Mutating a minibinder against a DcrB-related protein

The target is a DcrB-related protein from Pantoea anthophila: MKNHLACLEGKVSFNEDVNVQNLDFIKFRTGQQISVSRDRLPEGNTFHDHISQQLSNAHKVFNRFNLVKMEKFAEQTPFTDVIHIIYNFSSGPAAEQRAWQVTYACLFANEKIMNFTSVYPDEEAMKNESNRLYHCVTNFIMNKN

The starting binder is: NDDDDLMEMFFKMGIEALDSEDPLEAFKILKDEAIEEFFESNDDDDDDDDREDYFGFIQAISAALQLFLQNISDKNQ

A model of the two together, with the target as the first chain:
């Protein structure tokens, strides 16, 4: 249940439940897109278990879901913890019509999560273009309070 | 007929699914219907731009999933 907007510039509250949608997009000249979504780690959940539940939800939504990778990202980042996720799923009726999704789930401030996501039309595209997503995560600069 | 229209359609789809009794199943059904419609409209066409349209389409699906999962997480809190 949410009753407010909080953004870069400030906040506003309402006396009613609201649905706030906030997704940032970064689009490159090649057509590749990075989407940035936000989430919050629920009380009593570990980061790993929370991400595992989200993957379970994705598995329920996507046809022929295939989890390729779910690993702690060990390289230096400004985040407290990072999980590197790769999965693919059926994006059309033909067997070769599969979308490949890469997400870096990034925990900070104990309970805040930023997810950096790209999707690719095949595995080769993912391997060739995923460095932009990696760069986004490893070069992120956290704002100070 | 542009990427912004696809994004708006999928965002509305996510909102509609959240109001249902079973949001995950509702989103899956709506997503499957959108995929079926996209490929039915393209199967009879030898358009050289089909690859770009497909890439935009899967990006829209992925973005909608991101928002949907975010909203599901908020609902469980």
């Amino acid at each position: 249940m949410k009753n407010h907007l909080a953004c870069l510039e400030g906040k506003v509250s309402f006396n009613e439940d609201v649905n706030v949608q906030n997704l940032d997009f970064i689009k490159f000249r090649t057509g590749q897109q990075i989407s940035v979504s936000r989430d919050r780690l629920p009380e009593g959940n570990t980061f790993h278990d929370h991400i595992s539940q989200q993957l379970s939800n994705a598995h329920k939504v996507f046809n022929r879901f295939n989890l390729v990778k779910m690993e702690k990202f060990a390289e230096q980042t400004p985040f407290t913890d990072v999980i590197h996720i790769i999965y693919n799923f059926s994006s059309g009726p033909a067997a070769e019509q599969r979308a490949w999704q890469v997400t870096y789930a990034c925990l900070f401030a104990n309970e805040k999560i930023m997810n950096f996501t790209s999707v690719y039309p095949d595995e080769e595209a993912m391997k060739n273009e995923s460095n932009r997503l990696y760069h986004c995560v490893t070069n992120f600069i956290m704002n100070k309070n | 007929n542009d990427d912004d229209d696809l994004m708006e359609m999928f965002f509305k789809m996510g909102i509609e699914a959240l109001d249902s009794e079973d949001p995950l199943e509702a989103f899956k059904i709506l997503k499957d219907e959108a995929i079926e419609e996209f490929f039915e409209s393209n199967d009879d066409d030898d358009d050289d731009d089909d690859r770009e349209d497909y890439f935009g389409f899967i990006q829209a699906i992925s973005a909608a999933l991101q928002l949907f999962l975010q909203n599901i997480s908020d609902k469980n809190q």

All structures are computed, and every change in binding is a prediction rather than a measurement.

What does F55Y/L69P, in binder helix 3, do to the starting design? It gives a poorer predicted binder. Y55 keeps the target's P121 and reaches A99, but leaves G31 and Q32, and the pose shifts. L69 only grazed the target, so proline may matter more for the way it disrupts a helical backbone.

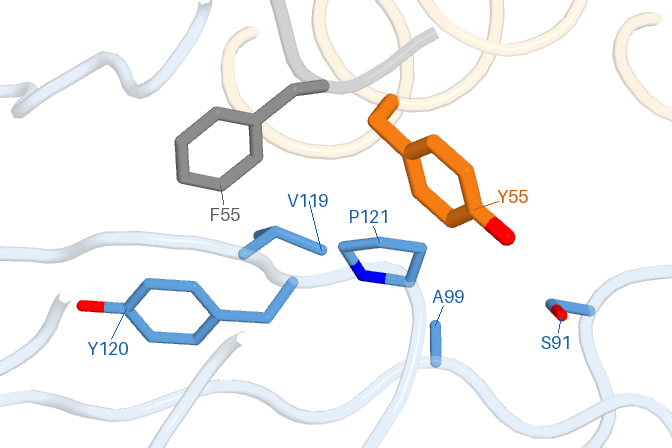
F55Y near target A99 and P121, with the old binder laid onto the new pose (old side chain gray, new orange, target residues blue). Only one of the repeated predictions is pictured each time, with dashes for its possible hydrogen bonds; only those that persist from model to model count as bonds in the text.

How does Y54F/I58Q, in the same helix, fare? It ranks lower. Without its hydroxyl, F54 cannot hydrogen-bond to the target's S91. I58 lay against target A99, V119, Y120 and P121; Q58 bonds to the S91 backbone but retains only A99 of that patch, which probably prefers a nonpolar partner.

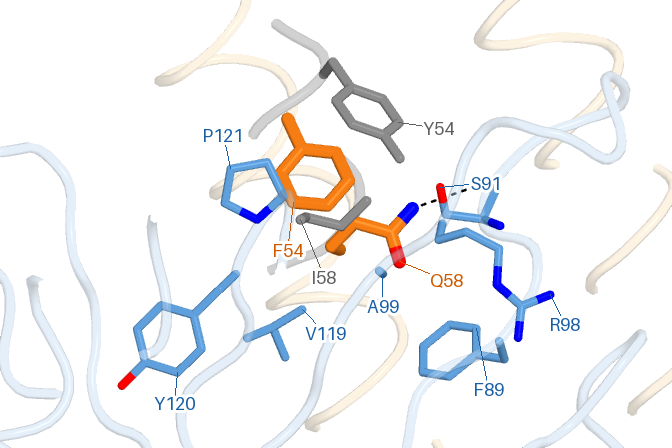
Y54F/I58Q with target S91, A99, V119, Y120 and P121.

What about L18F in helix 1 with F27L in helix 2? This design ranks far lower. F18 gives up a faint contact with the target's N19, while L27 still meets target V61. Such small contact changes do not explain the drop.

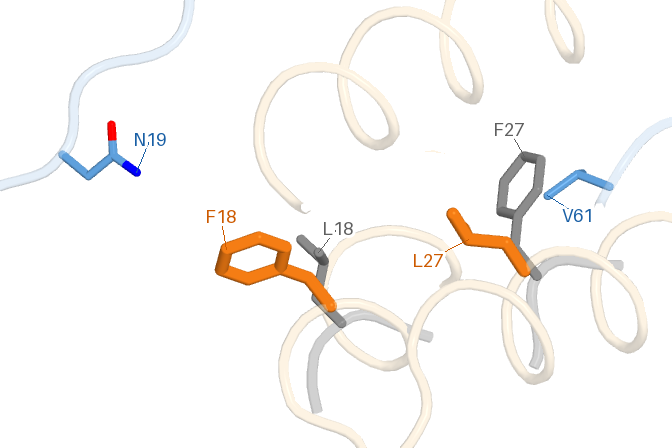
L18F/F27L with target N19 and V61.

What follows from lengthening side chains in helix 3 with A63M/Q66R? The result is a poorer predicted binder. M63 adds the target's S35 to its contact with F25, and R66 leaves target T117 for N115 and a hydrogen bond to Q54. The binder's I58, Q59 and S73 all lose contacts, so the longer side chains may disturb the fit along the helix.

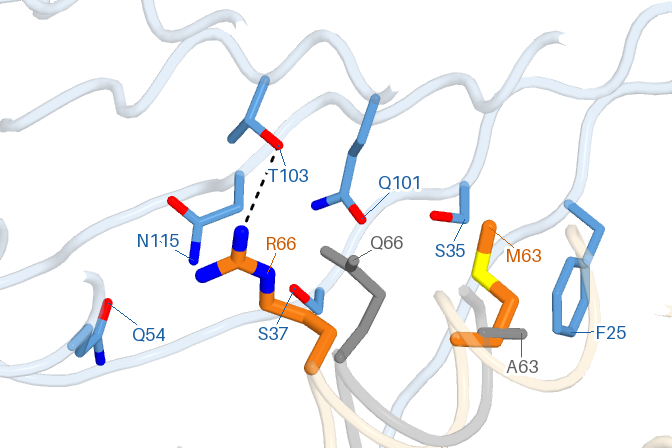
A63M/Q66R with target F25, S35, Q54 and N115.

How does E52R/L65F, also in helix 3, compare? It is a better predicted binder and becomes the parent. L65 touched only the target's F62, whereas the broader ring of F65 covers A58, V61 and F62, a nonpolar face of a target helix. Position 52 has no steady contact before or after, so fuller packing is the likelier cause, though the charge reversal could contribute.

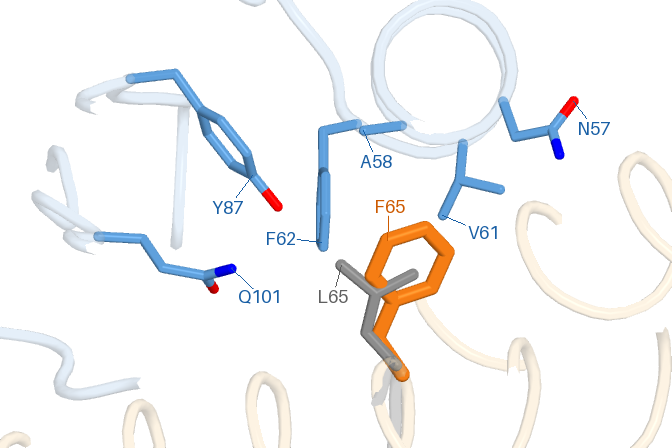
L65F with target A58, V61 and F62.

Where does F39Y/L69I, in helices 2 and 3, stand against this parent? It ranks lower. Y39 keeps the ring against the target's G92, P93 and Q97 and adds a hydrogen bond to Q97, while I69 settles against target Q54. The binder's Y54, F55 and I58 each lose some packing, which may outweigh those gains.

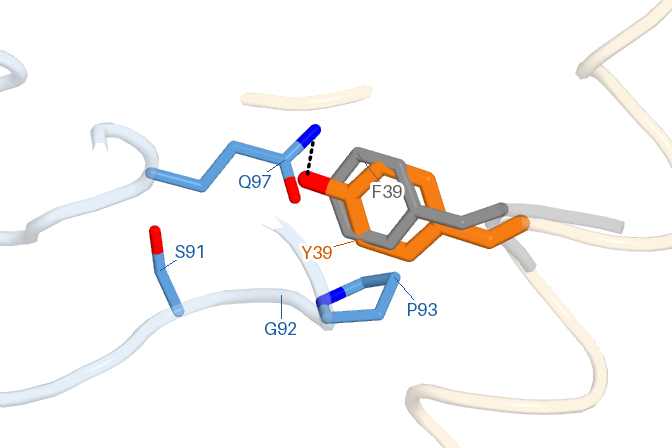
F39Y with target G92, P93 and Q97.

What happens when F27K/Q59E brings charges into those two helices? The design is a much poorer predicted binder, with no reliable pose. In the parent, F27 rests on the target's V61, and Q59 touches V119 and hydrogen-bonds to the backbone of Q33. Burying charge at either site could be costly, but there are no dependable new contacts to check.

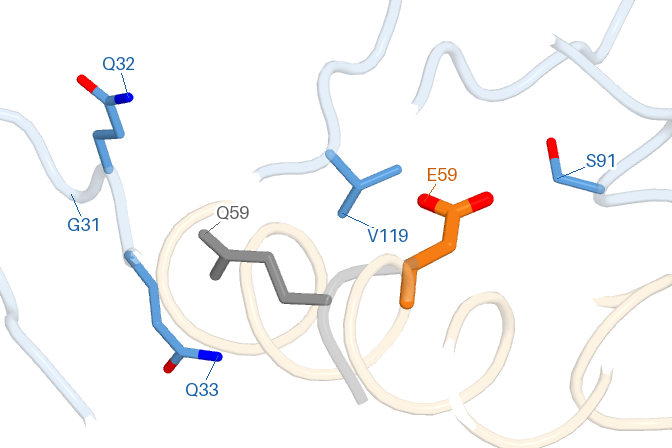
Q59E laid onto the parent's pose, with target Q33 and V119.

And K28Q in helix 2 with Y54V in helix 3? This pair ranks lower. Q28 stays on the target's V61 but lacks the lysine's hydrogen bond to N63. Valine appears too short to replace Y54, which reached target S91 and P121: V54 makes no steady contact.

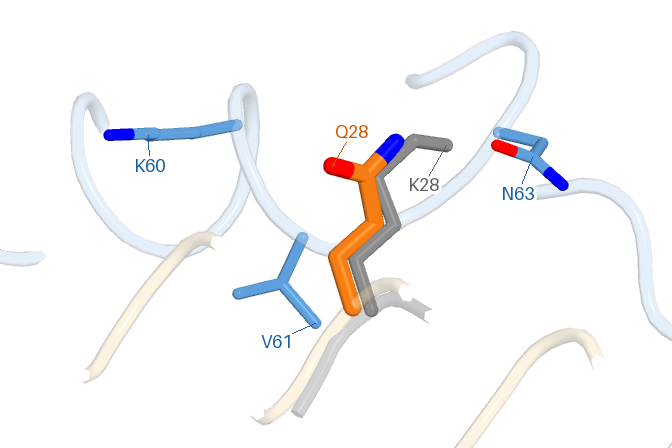
K28Q with target V61 and N63.

How do leucines in helix 2, D32L/F39L, perform? They make a far poorer predicted binder. L32 cannot form the aspartate's hydrogen bond to the target's N63, and the binder's K28 loses its bond there too. L39 no longer holds target G92, P93 or Q97, suggesting that this patch needs a larger, flatter side chain.

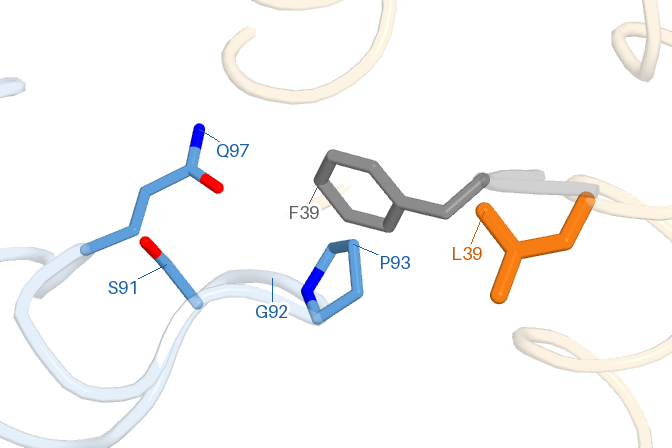
F39L with target G92, P93 and Q97.

What comes of rings in helices 2 and 3, with D32Y/Q59H? The design ranks far lower. H59 spreads along the target's strands, hydrogen-bonding to S35 and the T117 backbone. Y32, however, merely leans on target N63, and the bonds to it from binder positions 28 and 32 both vanish. That loss, shared with the D32L design, is a plausible cause.

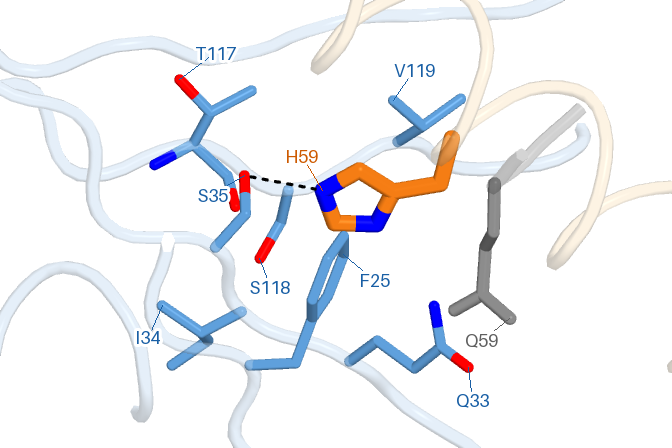
Q59H with target Q33, S35, T117 and V119.

What is the effect of L24M/I35Y in helix 2? The parent stays, as this design ranks lower. M24 keeps the target's N57 but lets go of V61. Y35 still meets target S91 and exchanges packing on G92 for a hydrogen bond to the S90 backbone. The compact, branched originals may fit these surfaces more closely.

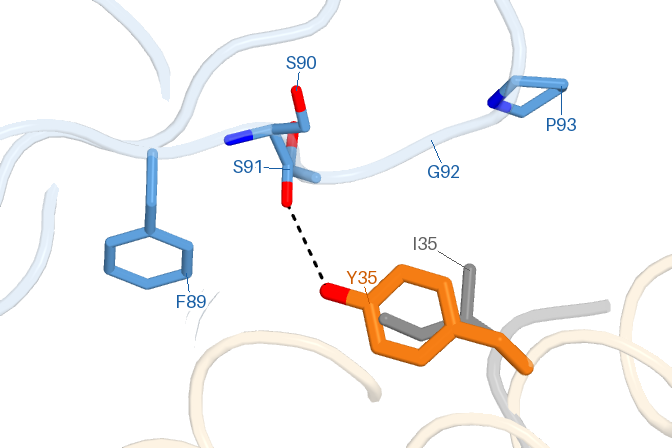
I35Y with target S90, S91 and G92.

How does K28E in helix 2 combine with Q70W in helix 3? Together they rank much lower. E28 loses the bond to the target's N63. W70 lies against target Q21, R38 and D39 without the glutamine's hydrogen bonds to the N22 and R38 backbones. The pose shifts and the binder's I58 loses most of its packing, perhaps displaced by the added bulk.

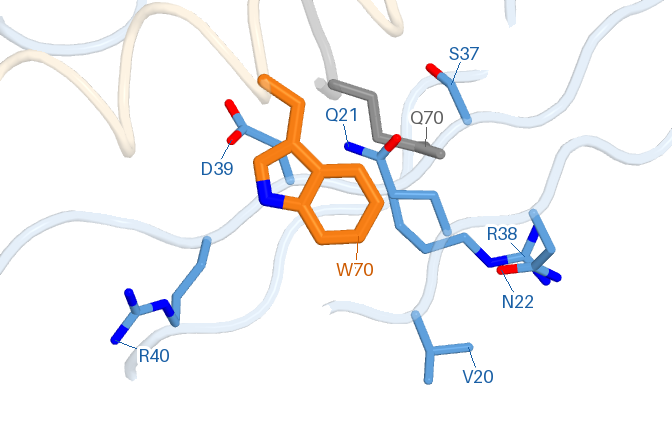
Q70W with target Q21, N22, R38 and D39.

What does K28R/I58E do across the same helices? It yields a poorer predicted binder. R28 keeps the positive charge but not the bond to the target's N63. E58 touches target S91 and A99 while leaving V119, Y120 and P121, much as Q58 did, which again suggests that a polar group suits this patch badly.

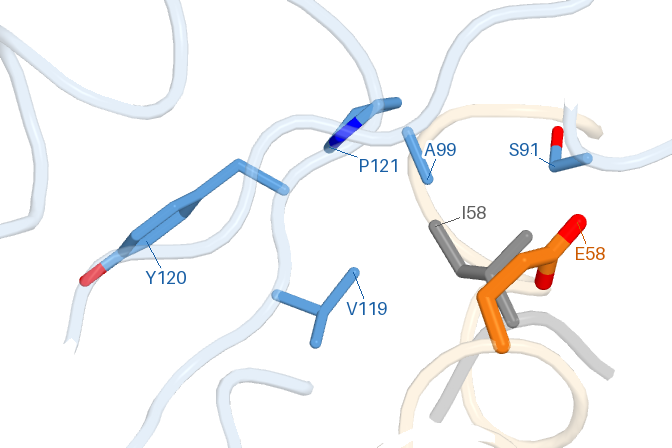
I58E with target S91, A99, V119, Y120 and P121.

How does F57D/S73Y in helix 3 turn out? It ranks far below the parent. Y73 trades the serine's hydrogen bond to the target's D39 for packing on P42. Binder position 57 has no steady target contact in either form, but replacing a large nonpolar residue with aspartate might destabilize the binder's own fold.

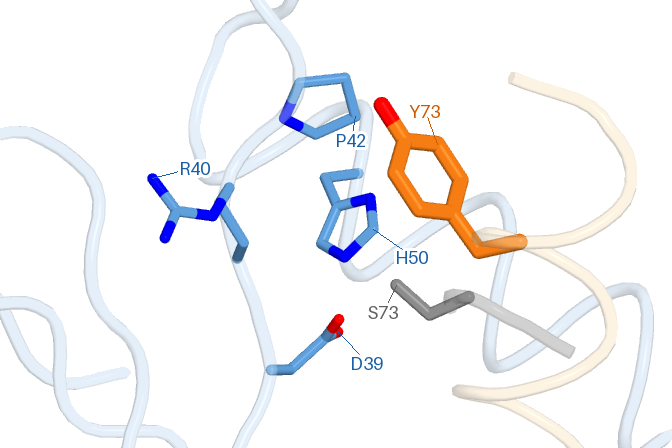
S73Y with target D39 and P42.

What of the adjacent helix 2 mutations F27W/K28V? This is a much poorer predicted binder. Both residues still touch the target's V61, but V28 cannot hydrogen-bond to N63, and the binder's K31 slips off target F62. Other designs lost the N63 bond at less cost, so the bulkier W27 may also be responsible.

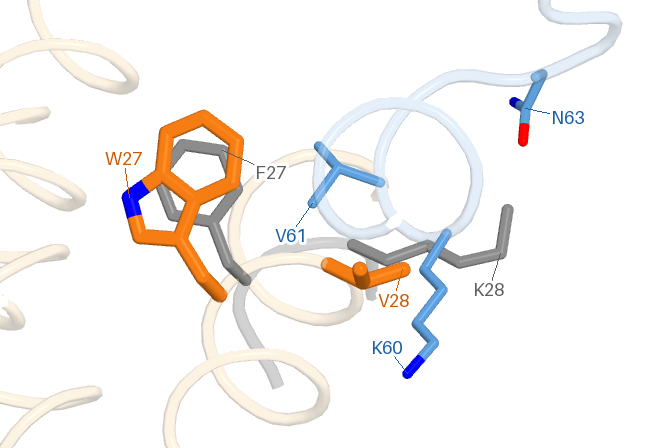
F27W/K28V with target V61 and N63.

Where does F39W in helix 2 with F55V in helix 3 place? It ranks higher and becomes the parent. W39 preserves the packing on the target's G92, P93 and Q97 and adds a hydrogen bond to the S91 backbone, which its indole NH can donate. V55 leaves target G31 and Q32 but keeps P121, where the binder's R51 now packs too, possibly using the freed space. Neither mutation was tried alone, so the credit stays with the pair.

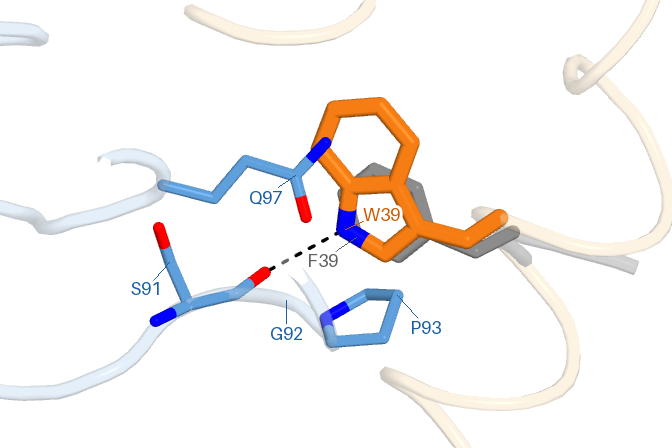
F39W with target S91, G92, P93 and Q97.

The best design carries F39W/E52R/F55V/L65F and is a better predicted binder than the start: NDDDDLMEMFFKMGIEALDSEDPLEAFKILKDEAIEEFWESNDDDDDDDDRRDYVGFIQAISAAFQLFLQNISDKNQ

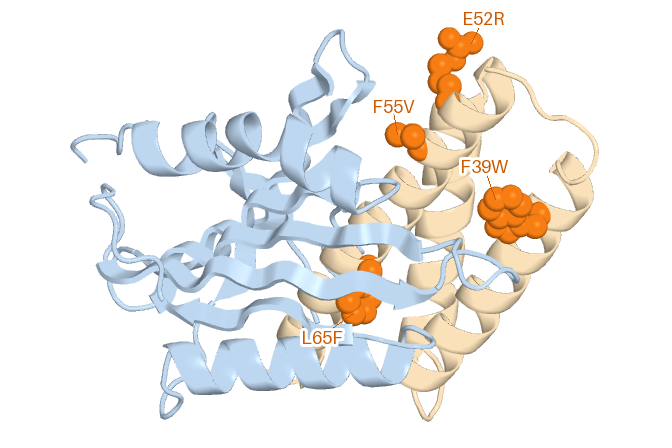
The final complex, with the target pale blue, the binder pale orange and the side chains that differ from the start as orange spheres.

The predictions favor nonpolar cover on the target's A58, V61 and F62, supplied by the binder's L24, F27 and F65, and the branched I58 on the target's patch from A99 to V119, Y120 and P121. Around target S91 to Q97, they favor I35, tyrosine at binder position 54 and a large ring at 39, with tryptophan there and valine at 55 ranking highest. The modelled polar anchors are binder K28 and D32 to target N63, Q59 to the G31 backbone, S62 to Q101, Q70 to the R38 backbone, and salt bridges from R51 to D122 and D74 to K2.

The predictions disfavor polar residues at binder position 58, replacements for F27, K28 or D32, short side chains at 39 or 54, bulky rings at 70 or 73, aspartate at 57 and proline within helix 3. Because the mutations came in pairs, each preference is an inference, but new contacts repeatedly failed to lift a design that gave up established ones.